Mutating a minibinder against a nucleotidyltransferase domain-containing protein

The target is a nucleotidyltransferase domain-containing protein from Anaerovorax odorimutans.

Target sequence: MCSKDTLDAILKRVCERAKSEFGSQLNSVILYGSYAREDYDDESDIDVMVIVDLPASKVKEFNRAFSDFSLELDLQYDIVVSLLLQDKATFERWKGSSPFFKNVIKEGVEFVA

Starting binder: SLYFLFLAIKREIRKLPKPYRKGALEILKAVFDPDSEEALKEFLEKVKEMVKSGNISDEEFKEKVKEMKEELSKYSPAILEVPNQ

Predicted complex (target, then binder):
């Protein structure tokens, strides 16, 4: 189970990494899922979405680097970090109709870049 | 997709007893390197088998890891270089 101090440390690392990579293209970092709802248990992931103002094809080019980064967090903190990169245009298009995006909006805690 | 398999494996590894999780994550890092969907699927199957095994000794775990790495090495010899821990 992840402490609040550990959760805060992980989120800080994600924000710093995302800002370093995307600069002004970084739209937001959103904590969602059980940690955002405060109903997590020992089996829960830390679910984080990074929304980037780049075309979807460009965002996909960073999937490997951010997957590798998430493994570094997993190893350091002994937890699963689910880190999803999402292009802004797709998020905005589907946020009113996709059950997944609707849940992210409903429960998410946003960290502005 | 490769990312969903990657995440599924991380979630399955969390079902292993804590002492074994770090070693499994190191192997995942190596298995992820070839960008092979087949390698990730096979690794997921192996982790699921280890989860089902239940209570195993450290020595039994290391032997299963060694066997798994040998079987996965067909996707990349570099997988054999991950320490057995």
């Amino acid at each position: 189970m992840c402490s609040k101090d550990t959760l805060d440390a992980i989120l800080k690392r994600v924000c710093e990494r995302a800002k370093s990579e995307f600069g002004s293209q970084l739209n937001s970092v959103i904590l969602y899922g059980s940690y955002a709802r405060e109903d997590y248990d020992d089996e829960s992931d830390i679910d984080v979405m990074v929304i980037v103002d780049l075309p979807a094809s460009k965002v996909k080019e960073f999937n490997r680097a951010f997957s590798d980064f998430s493994l570094e967090l997993d190893l350091q903190y002994d937890i699963v970090v689910s880190l999803l990169l999402q292009d802004k245009a797709t998020f905005e298009r589907w946020k009113g109709s996709s059950p997944f995006f609707k849940n992210v909006i409903k429960e998410g805690v946003e960290f502005v870049a | 997709s490769l990312y969903f398999l990657f995440l599924a494996i991380k979630r399955e590894i969390r079902k292993l007893p804590k002492p074994y999780r770090k070693g499994a994550l190191e192997i995942l890092k190596a298995v992820f390197d070839p960008d092979s969907e087949e390698a990730l699927k096979e690794f997921l199957e192996k982790v699921k088998e280890m989860v089902k095994s239940g209570n195993i000794s450290d020595e039994e775990f290391k032997e299963k890891v060694k066997e798994m790495k040998e079987e996965l090495s067909k996707y990349s010899p570099a997988i054999l270089e991950v320490p057995n821990q």

All structures and binding effects here are model predictions, and experiments might show otherwise.

What does Tyr3→Glu/Arg14→Phe do to the starting binder? In its first helix, Tyr3 touches target Leu84 and hydrogen-bonds to the Leu83 backbone. Arg14 lies against target Ile79 and Val80 and hydrogen-bonds to the backbones of Asp42 and Asp78.

Prediction: Computed binding goes up sharply, and this variant becomes the working design. Glu3 rests against target Asn63, while Phe14 covers Asp78, Ile79 and Val80. An aromatic ring may suit this largely nonpolar loop patch better than a charged group, though the two mutations share the credit.

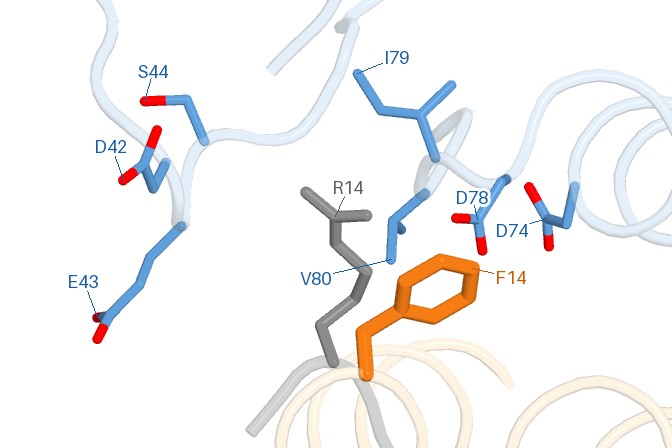
Arg14→Phe near target Asp78, Ile79 and Val80, with the old side chain gray, the new one orange and target residues blue. Here and below, any dashes link polar atoms that lie close in one sampled model; the text goes by what most predictions agree on, which may be fewer bonds.

How does the working design respond to Asp33→Gly/Asp35→Gly? These aspartates, in the binder's second helix and the following loop, both form salt bridges with target Arg64.

Prediction: The variant is expected to be a weaker binder and is set aside. Gly33 only grazes Arg64, and Gly35 makes no lasting contact. Losing the charge pairing probably matters, and glycine may also loosen the helix end.

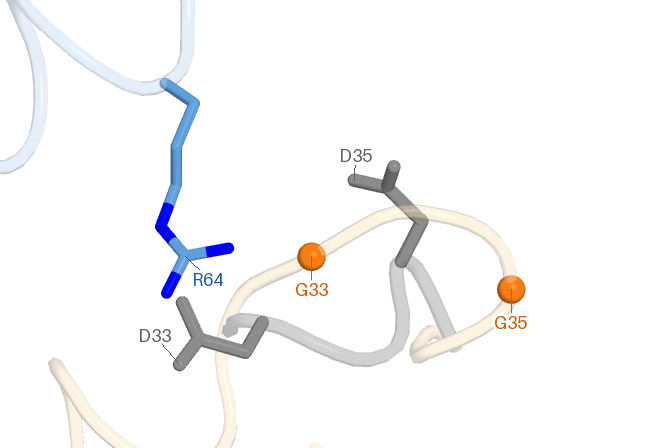
Asp33→Gly/Asp35→Gly near target Arg64, with the old binder overlaid on the new pose.

What follows from Glu3→Asp/Glu26→Trp? Binder Glu3 contacts target Asn63, and Glu26, in the second helix, just brushes target Leu75.

Prediction: The pair is expected to hurt binding and is dropped. Trp26 settles against Leu75, but the shorter Asp3 hardly reaches Asn63 or Ser67. Binder Leu25 also leaves target Leu71. The added nonpolar contact apparently does not offset whatever the pair costs.

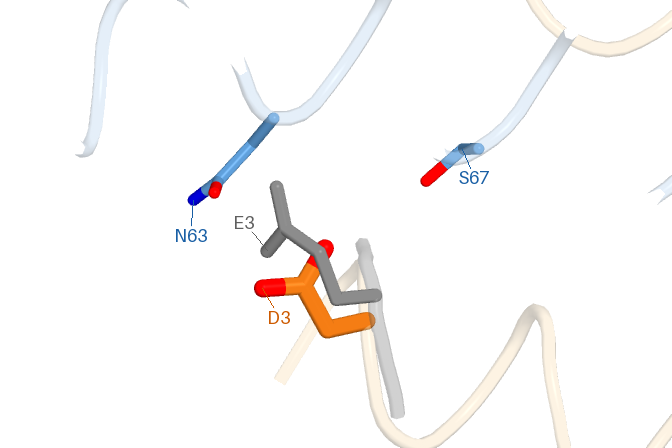
Glu3→Asp beside target Asn63 and Ser67.

What about Glu3→Asp/Phe32→Leu? Glu3 meets target Asn63. Phe32, in the binder's second helix, lies against target Arg64 and Ser67, with a backbone hydrogen bond to Arg64.

Prediction: Computed binding stays about level, so the working design stands. Asp3 again scarcely reaches Asn63, and Leu32 keeps only its packing with Arg64. A smaller nonpolar residue seems adequate at 32. Since Asp3 is tolerated here, Trp26 is the likelier burden in the previous variant.

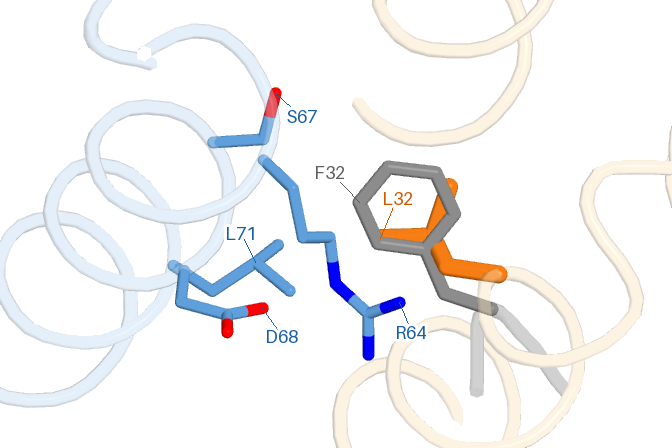
Phe32→Leu among target Arg64, Ser67, Asp68 and Leu71.

How does Lys29→Trp/Phe32→Trp fare? In the binder's second helix, Lys29 leans on target Leu71, and Phe32 on Arg64 and Ser67.

Prediction: It is predicted to bind worse and is not kept. Trp29 touches Leu71 and hydrogen-bonds to target Asp68, while Trp32 preserves the phenylalanine's contacts. Elsewhere, binder Lys10 and Leu25 stop packing against target Asp74, and Glu3 leaves Asn63. Two bulky rings may shift how the helices sit.

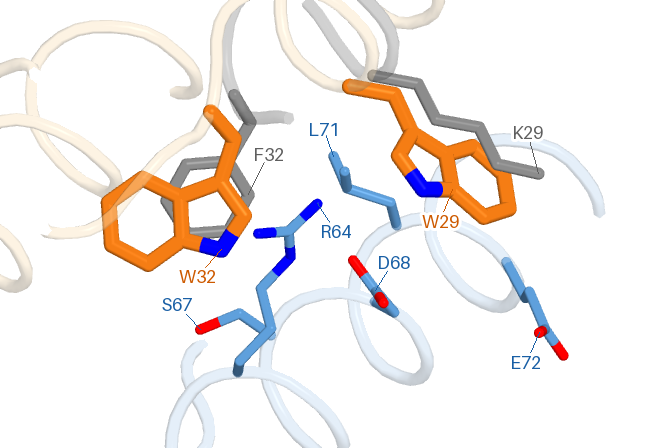
Lys29→Trp/Phe32→Trp near target Arg64, Ser67, Asp68 and Leu71.

What is the effect of Lys10→His/Lys29→Arg? Lys10, in the binder's first helix, forms a salt bridge with target Asp74, hydrogen-bonds to Ser70 and the Val81 backbone, and touches Val80. Lys29 contacts target Leu71.

Prediction: Computed binding goes down steeply, with no reliable bound arrangement, and the variant is discarded. Histidine is shorter than lysine and mostly uncharged, so it probably cannot serve the same polar partners. Arg29 may also contribute.

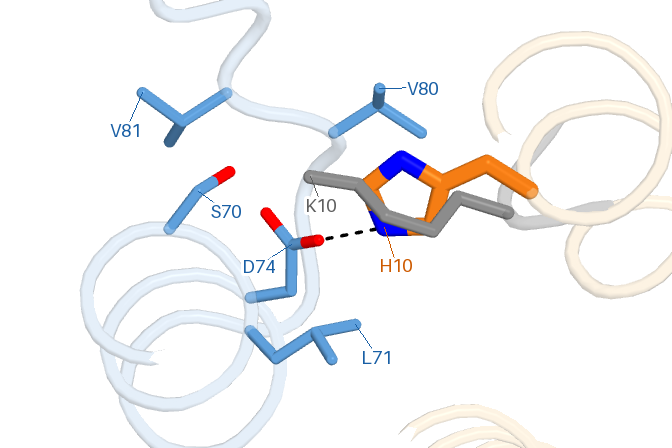
Lys10→His among target Ser70, Asp74, Val80 and Val81.

What happens with Glu3→Tyr/Phe32→Met? Binder Glu3 touches target Asn63, and Phe32 meets Arg64 and Ser67.

Prediction: Expected binding is essentially unchanged, and neither mutation is adopted. Tyr3 regains its original contacts with target Leu83 and Leu84 and adds a hydrogen bond to Ser82. Met32, like leucine, rests on Arg64 alone. Restoring tyrosine without an evident cost suggests that Phe14 supplied much of the first gain, although Met32 clouds the comparison.

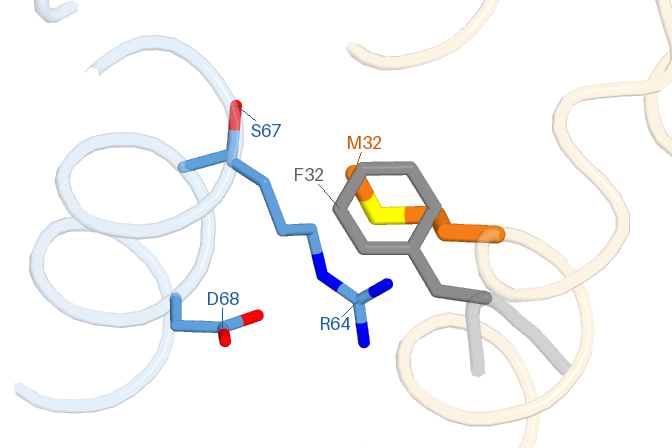
Phe32→Met near target Arg64, Ser67 and Asp68.

Where does Phe6→Leu/Lys22→Pro lead? Phe6, in the binder's first helix, sits against target Ser67 and Leu71. Lys22, in the second, only skims target Leu75.

Prediction: The pair is predicted to improve binding and joins Glu3 and Phe14 in the working design. Leu6 keeps the same partners, and Pro22 stays peripheral. Binder Lys10 and Leu28 now reach target Leu71 as Leu25 leaves it. Leucine may fit the target helix more snugly, or proline may influence the binder's shape; the contacts do not settle which.

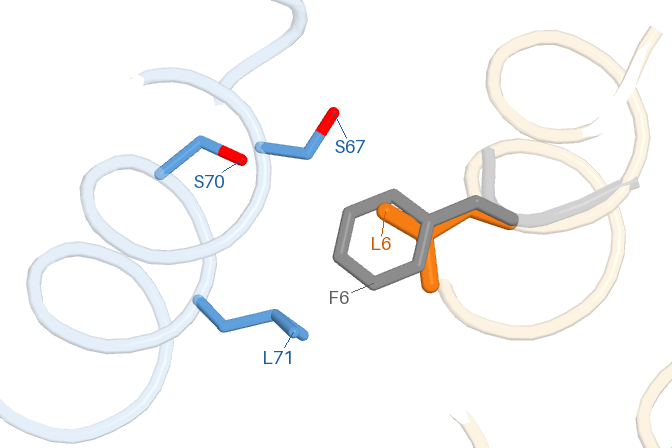
Phe6→Leu beside target Ser67, Ser70 and Leu71.

What comes of Lys10→Asn/Lys18→Arg? Binder Lys10 bonds to target Ser70, Asp74 and Val81 and lies along Leu71 and Val80. Lys18, in the second helix, has only a faint contact with target Asp78.

Prediction: The variant is expected to be a much weaker binder, cannot be placed on the target with confidence, and is dropped. Asparagine, like histidine, lacks lysine's reach and dependable positive charge. The similar result with a different accompanying mutation points toward Lys10 as an anchor.

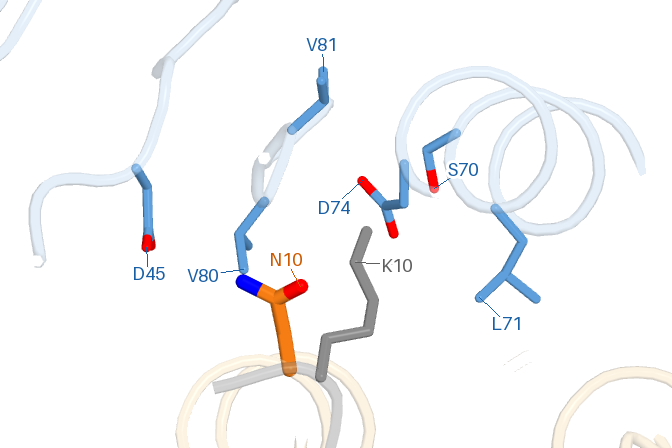
Lys10→Asn near target Ser70, Asp74, Val80 and Val81, with the variant overlaid on the earlier pose.

How does Leu7→Tyr/Glu26→Leu affect binding? Leu7, in the binder's first helix, rests on Ser82 in a target strand. Glu26 now lies against target Leu75.

Prediction: Computed binding goes down, and the working design stays as it is. Tyr7 retains Ser82 and adds a hydrogen bond to the target's Leu83 backbone, while Leu26 keeps Leu75. The contacts do not explain the loss, though both nonpolar replacements for Glu26 have now accompanied one.

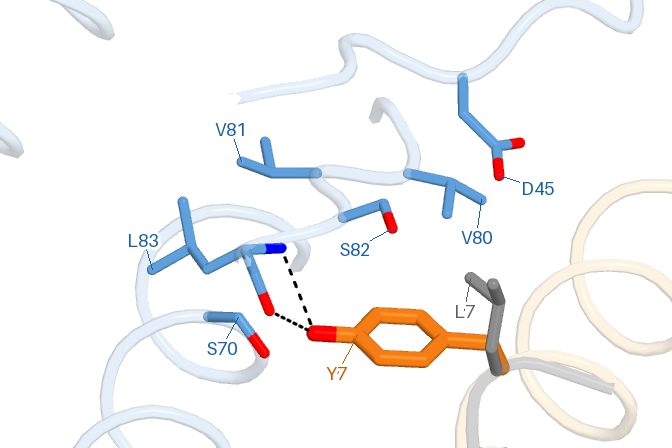
Leu7→Tyr beside target Val81, Ser82 and Leu83.

What does Leu28→Ile/Asp33→Glu change? Leu28, in the binder's second helix, touches target Leu71. Asp33 holds target Arg64 through a salt bridge and a backbone hydrogen bond.

Prediction: These mutations are expected to hurt binding and are left behind. Ile28 still meets Leu71, and Glu33 keeps the salt bridge but loses the hydrogen bond. Binder Glu26 and Lys29 slip off target Leu75 and Leu71, respectively. Side-chain shape may matter here even when charge and greasiness are preserved.

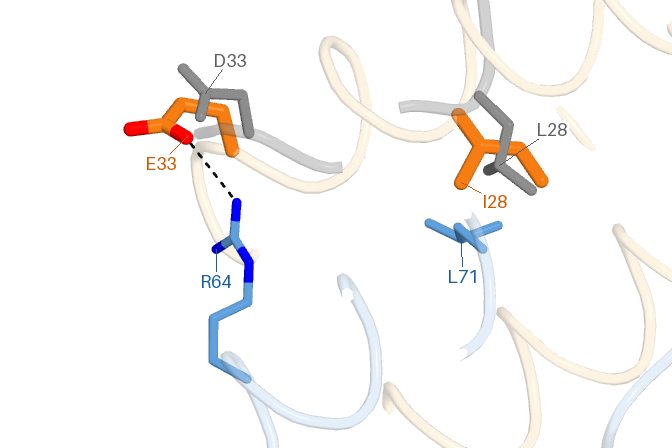
Leu28→Ile/Asp33→Glu near target Arg64 and Leu71.

How does the binder take Lys29→Met/Phe32→Gln? Lys29 spans target Leu71 and Leu75, while Phe32 covers Arg64 and Ser67.

Prediction: It is predicted to bind worse, so both mutations are dropped. Met29 keeps only Leu71. Gln32 retains the backbone bond to Arg64 and trades packing for hydrogen bonds to target Ser67 and Asp68. Binder Leu6 and Glu3 lose their contacts too. Hydrogen bonds that compete with water may be a poor substitute for nonpolar cover.

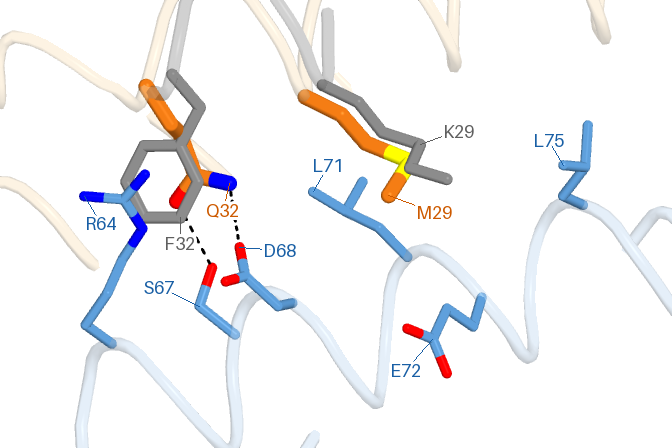
Lys29→Met/Phe32→Gln along target Arg64, Ser67, Asp68, Leu71 and Leu75.

What results from Glu3→Val/Asp35→Ser? Binder Glu3 contacts target Asn63, and Asp35 pairs with target Arg64.

Prediction: The combination is predicted to impair binding and is not retained. Val3 still touches Asn63, but Ser35 makes little contact with Arg64, and binder Asp33 loses its salt bridge as well. As with the glycines, stripping charge partners from Arg64 is the likely cost.

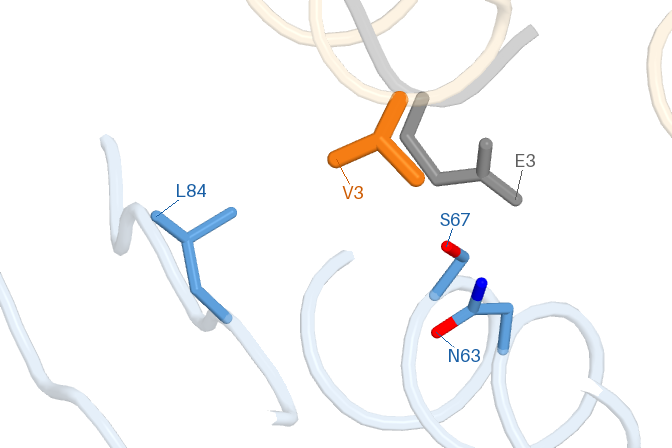
Glu3→Val near target Asn63, Ser67 and Leu84.

What should be expected of Leu6→Arg/Asp33→Tyr? Binder Leu6 sits against target Ser67 and Leu71, and Asp33 makes its salt bridge and backbone bond with Arg64.

Prediction: Computed binding goes down a long way, and the variant is set aside. Arg6 hydrogen-bonds to Ser67 and forms a salt bridge with target Asp68, but leaves Leu71. Tyr33 merely leans on Arg64. The new polar bonds probably cannot repay the loss of both nonpolar packing and the Asp33 charge pair.

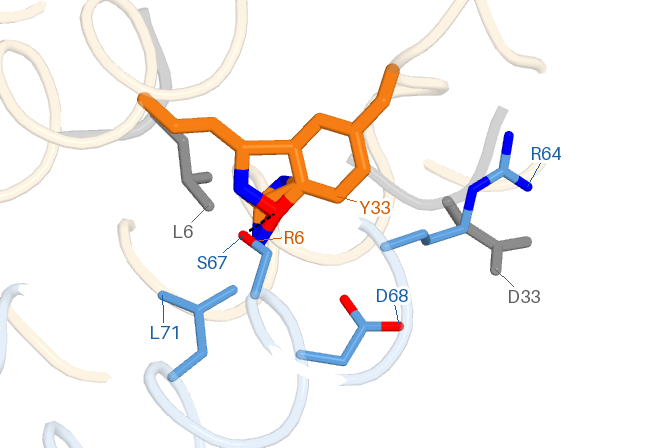
Leu6→Arg/Asp33→Tyr near target Arg64, Ser67, Asp68 and Leu71.

What is the consequence of Arg11→Glu/Leu25→Met? Arg11, in the binder's first helix, forms a salt bridge with Asp45 in a target loop. Leu25, in the second, rests against target Asp74 and Leu75.

Prediction: The variant is predicted to bind far worse and is discarded; no dependable complex emerges. Glu11 would face Asp45 with a like charge, making repulsion a plausible cause, though the milder Met25 cannot be cleared.

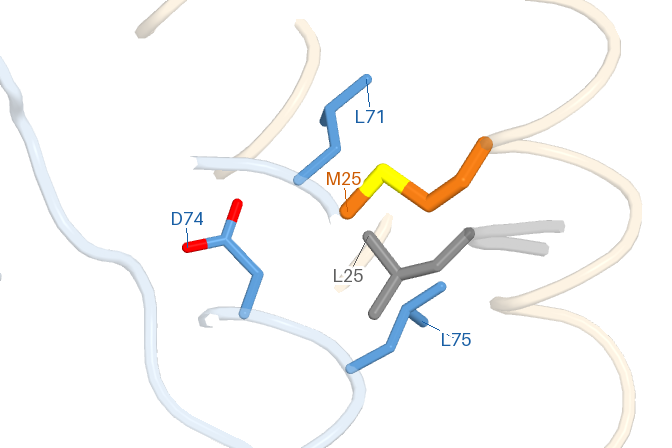
Leu25→Met beside target Leu71, Asp74 and Leu75.

How does Leu7→Glu/Phe32→Tyr turn out? Binder Leu7 touches target Ser82, and Phe32 lies over Arg64 and Ser67.

Prediction: The pair is expected to hurt binding badly, leaving the binder's placement uncertain, and is dropped. Glu7 may be costly to bury against the strand, especially on an acid-rich target surface. The added hydroxyl of Tyr32 could also fit poorly.

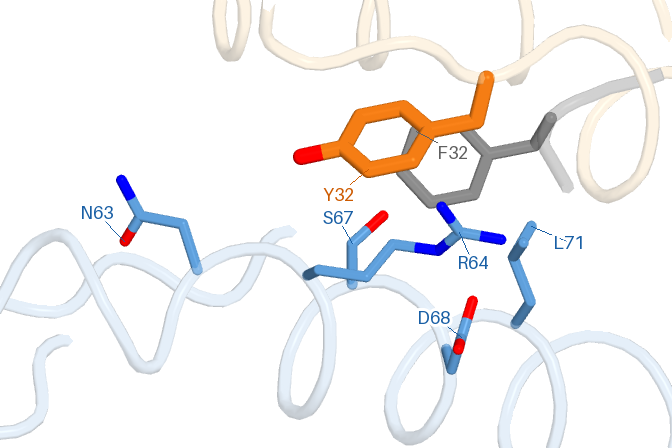
Phe32→Tyr among target Arg64, Ser67, Asp68 and Leu71.

What does Glu3→Lys/Lys18→Leu do? Binder Glu3 rests against target Asn63, and Lys18 only grazes target Asp78.

Prediction: This variant is expected to be a far weaker binder and is not adopted. Lys3 moves to target Leu84 and hydrogen-bonds to the Leu83 backbone, Leu18 remains marginal, and binder Leu6 loses target Ser67. Tyr3 made similar contacts without evident harm, so the contacts leave the large drop unexplained. Altered charge at either position may be involved.

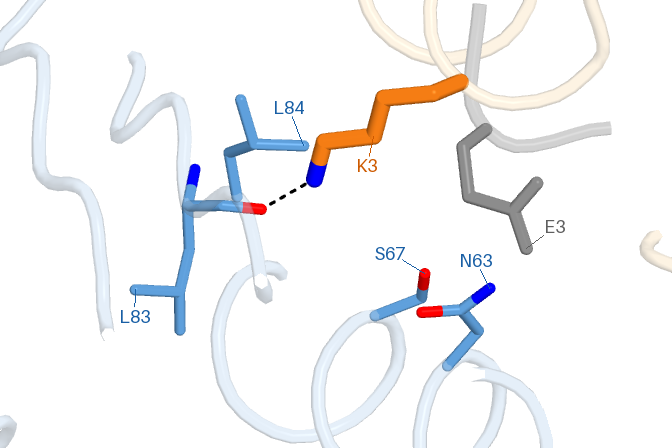
Glu3→Lys near target Asn63, Ser67, Leu83 and Leu84.

The best design overall carries Tyr3→Glu/Phe6→Leu/Arg14→Phe/Lys22→Pro. It is predicted to bind far better than the starting binder, with a confidently modelled interface.

Final binder: SLEFLLLAIKREIFKLPKPYRPGALEILKAVFDPDSEEALKEFLEKVKEMVKSGNISDEEFKEKVKEMKEELSKYSPAILEVPNQ

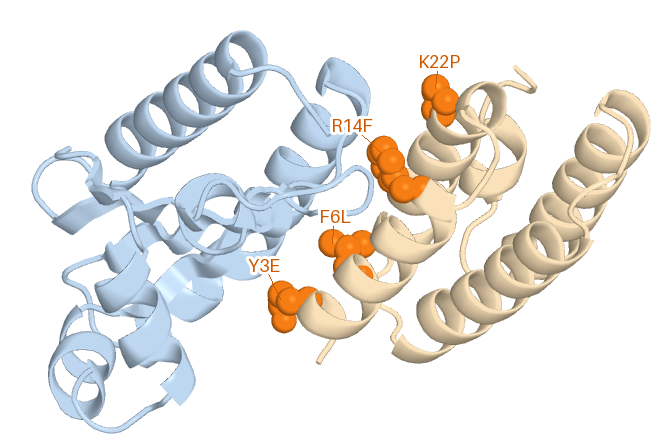
The final complex, with the target pale blue, the binder pale orange and side chains that differ from the start as orange spheres.

Because the mutations come in pairs, lessons about single positions remain inferences. The predictions favor a binder with charged anchors: Lys10 reaching target Ser70, Asp74 and the Val81 backbone, Arg11 facing target Asp45, and Asp33 and Asp35 pairing with target Arg64.

Around these, they favor nonpolar cover: Phe14 over target Ile79 and Val80, Leu7 against Ser82, and Leu6, Leu25 and Leu28 along the target helix bearing Leu71 and Leu75, together with Lys29 and Glu26. Binder position 32 appears to accept phenylalanine, leucine or methionine, and position 3 glutamate, aspartate or tyrosine. Pro22 belongs to the favored design, though its role is unclear.

The predictions argue against shortening Lys10, reversing the charge at 11, removing the aspartates at 33 and 35, putting charges at 6 or 7, and placing large nonpolar groups at 26 or tryptophans at 29 and 32 together. New hydrogen bonds alone are no reason to expect tighter binding to this target.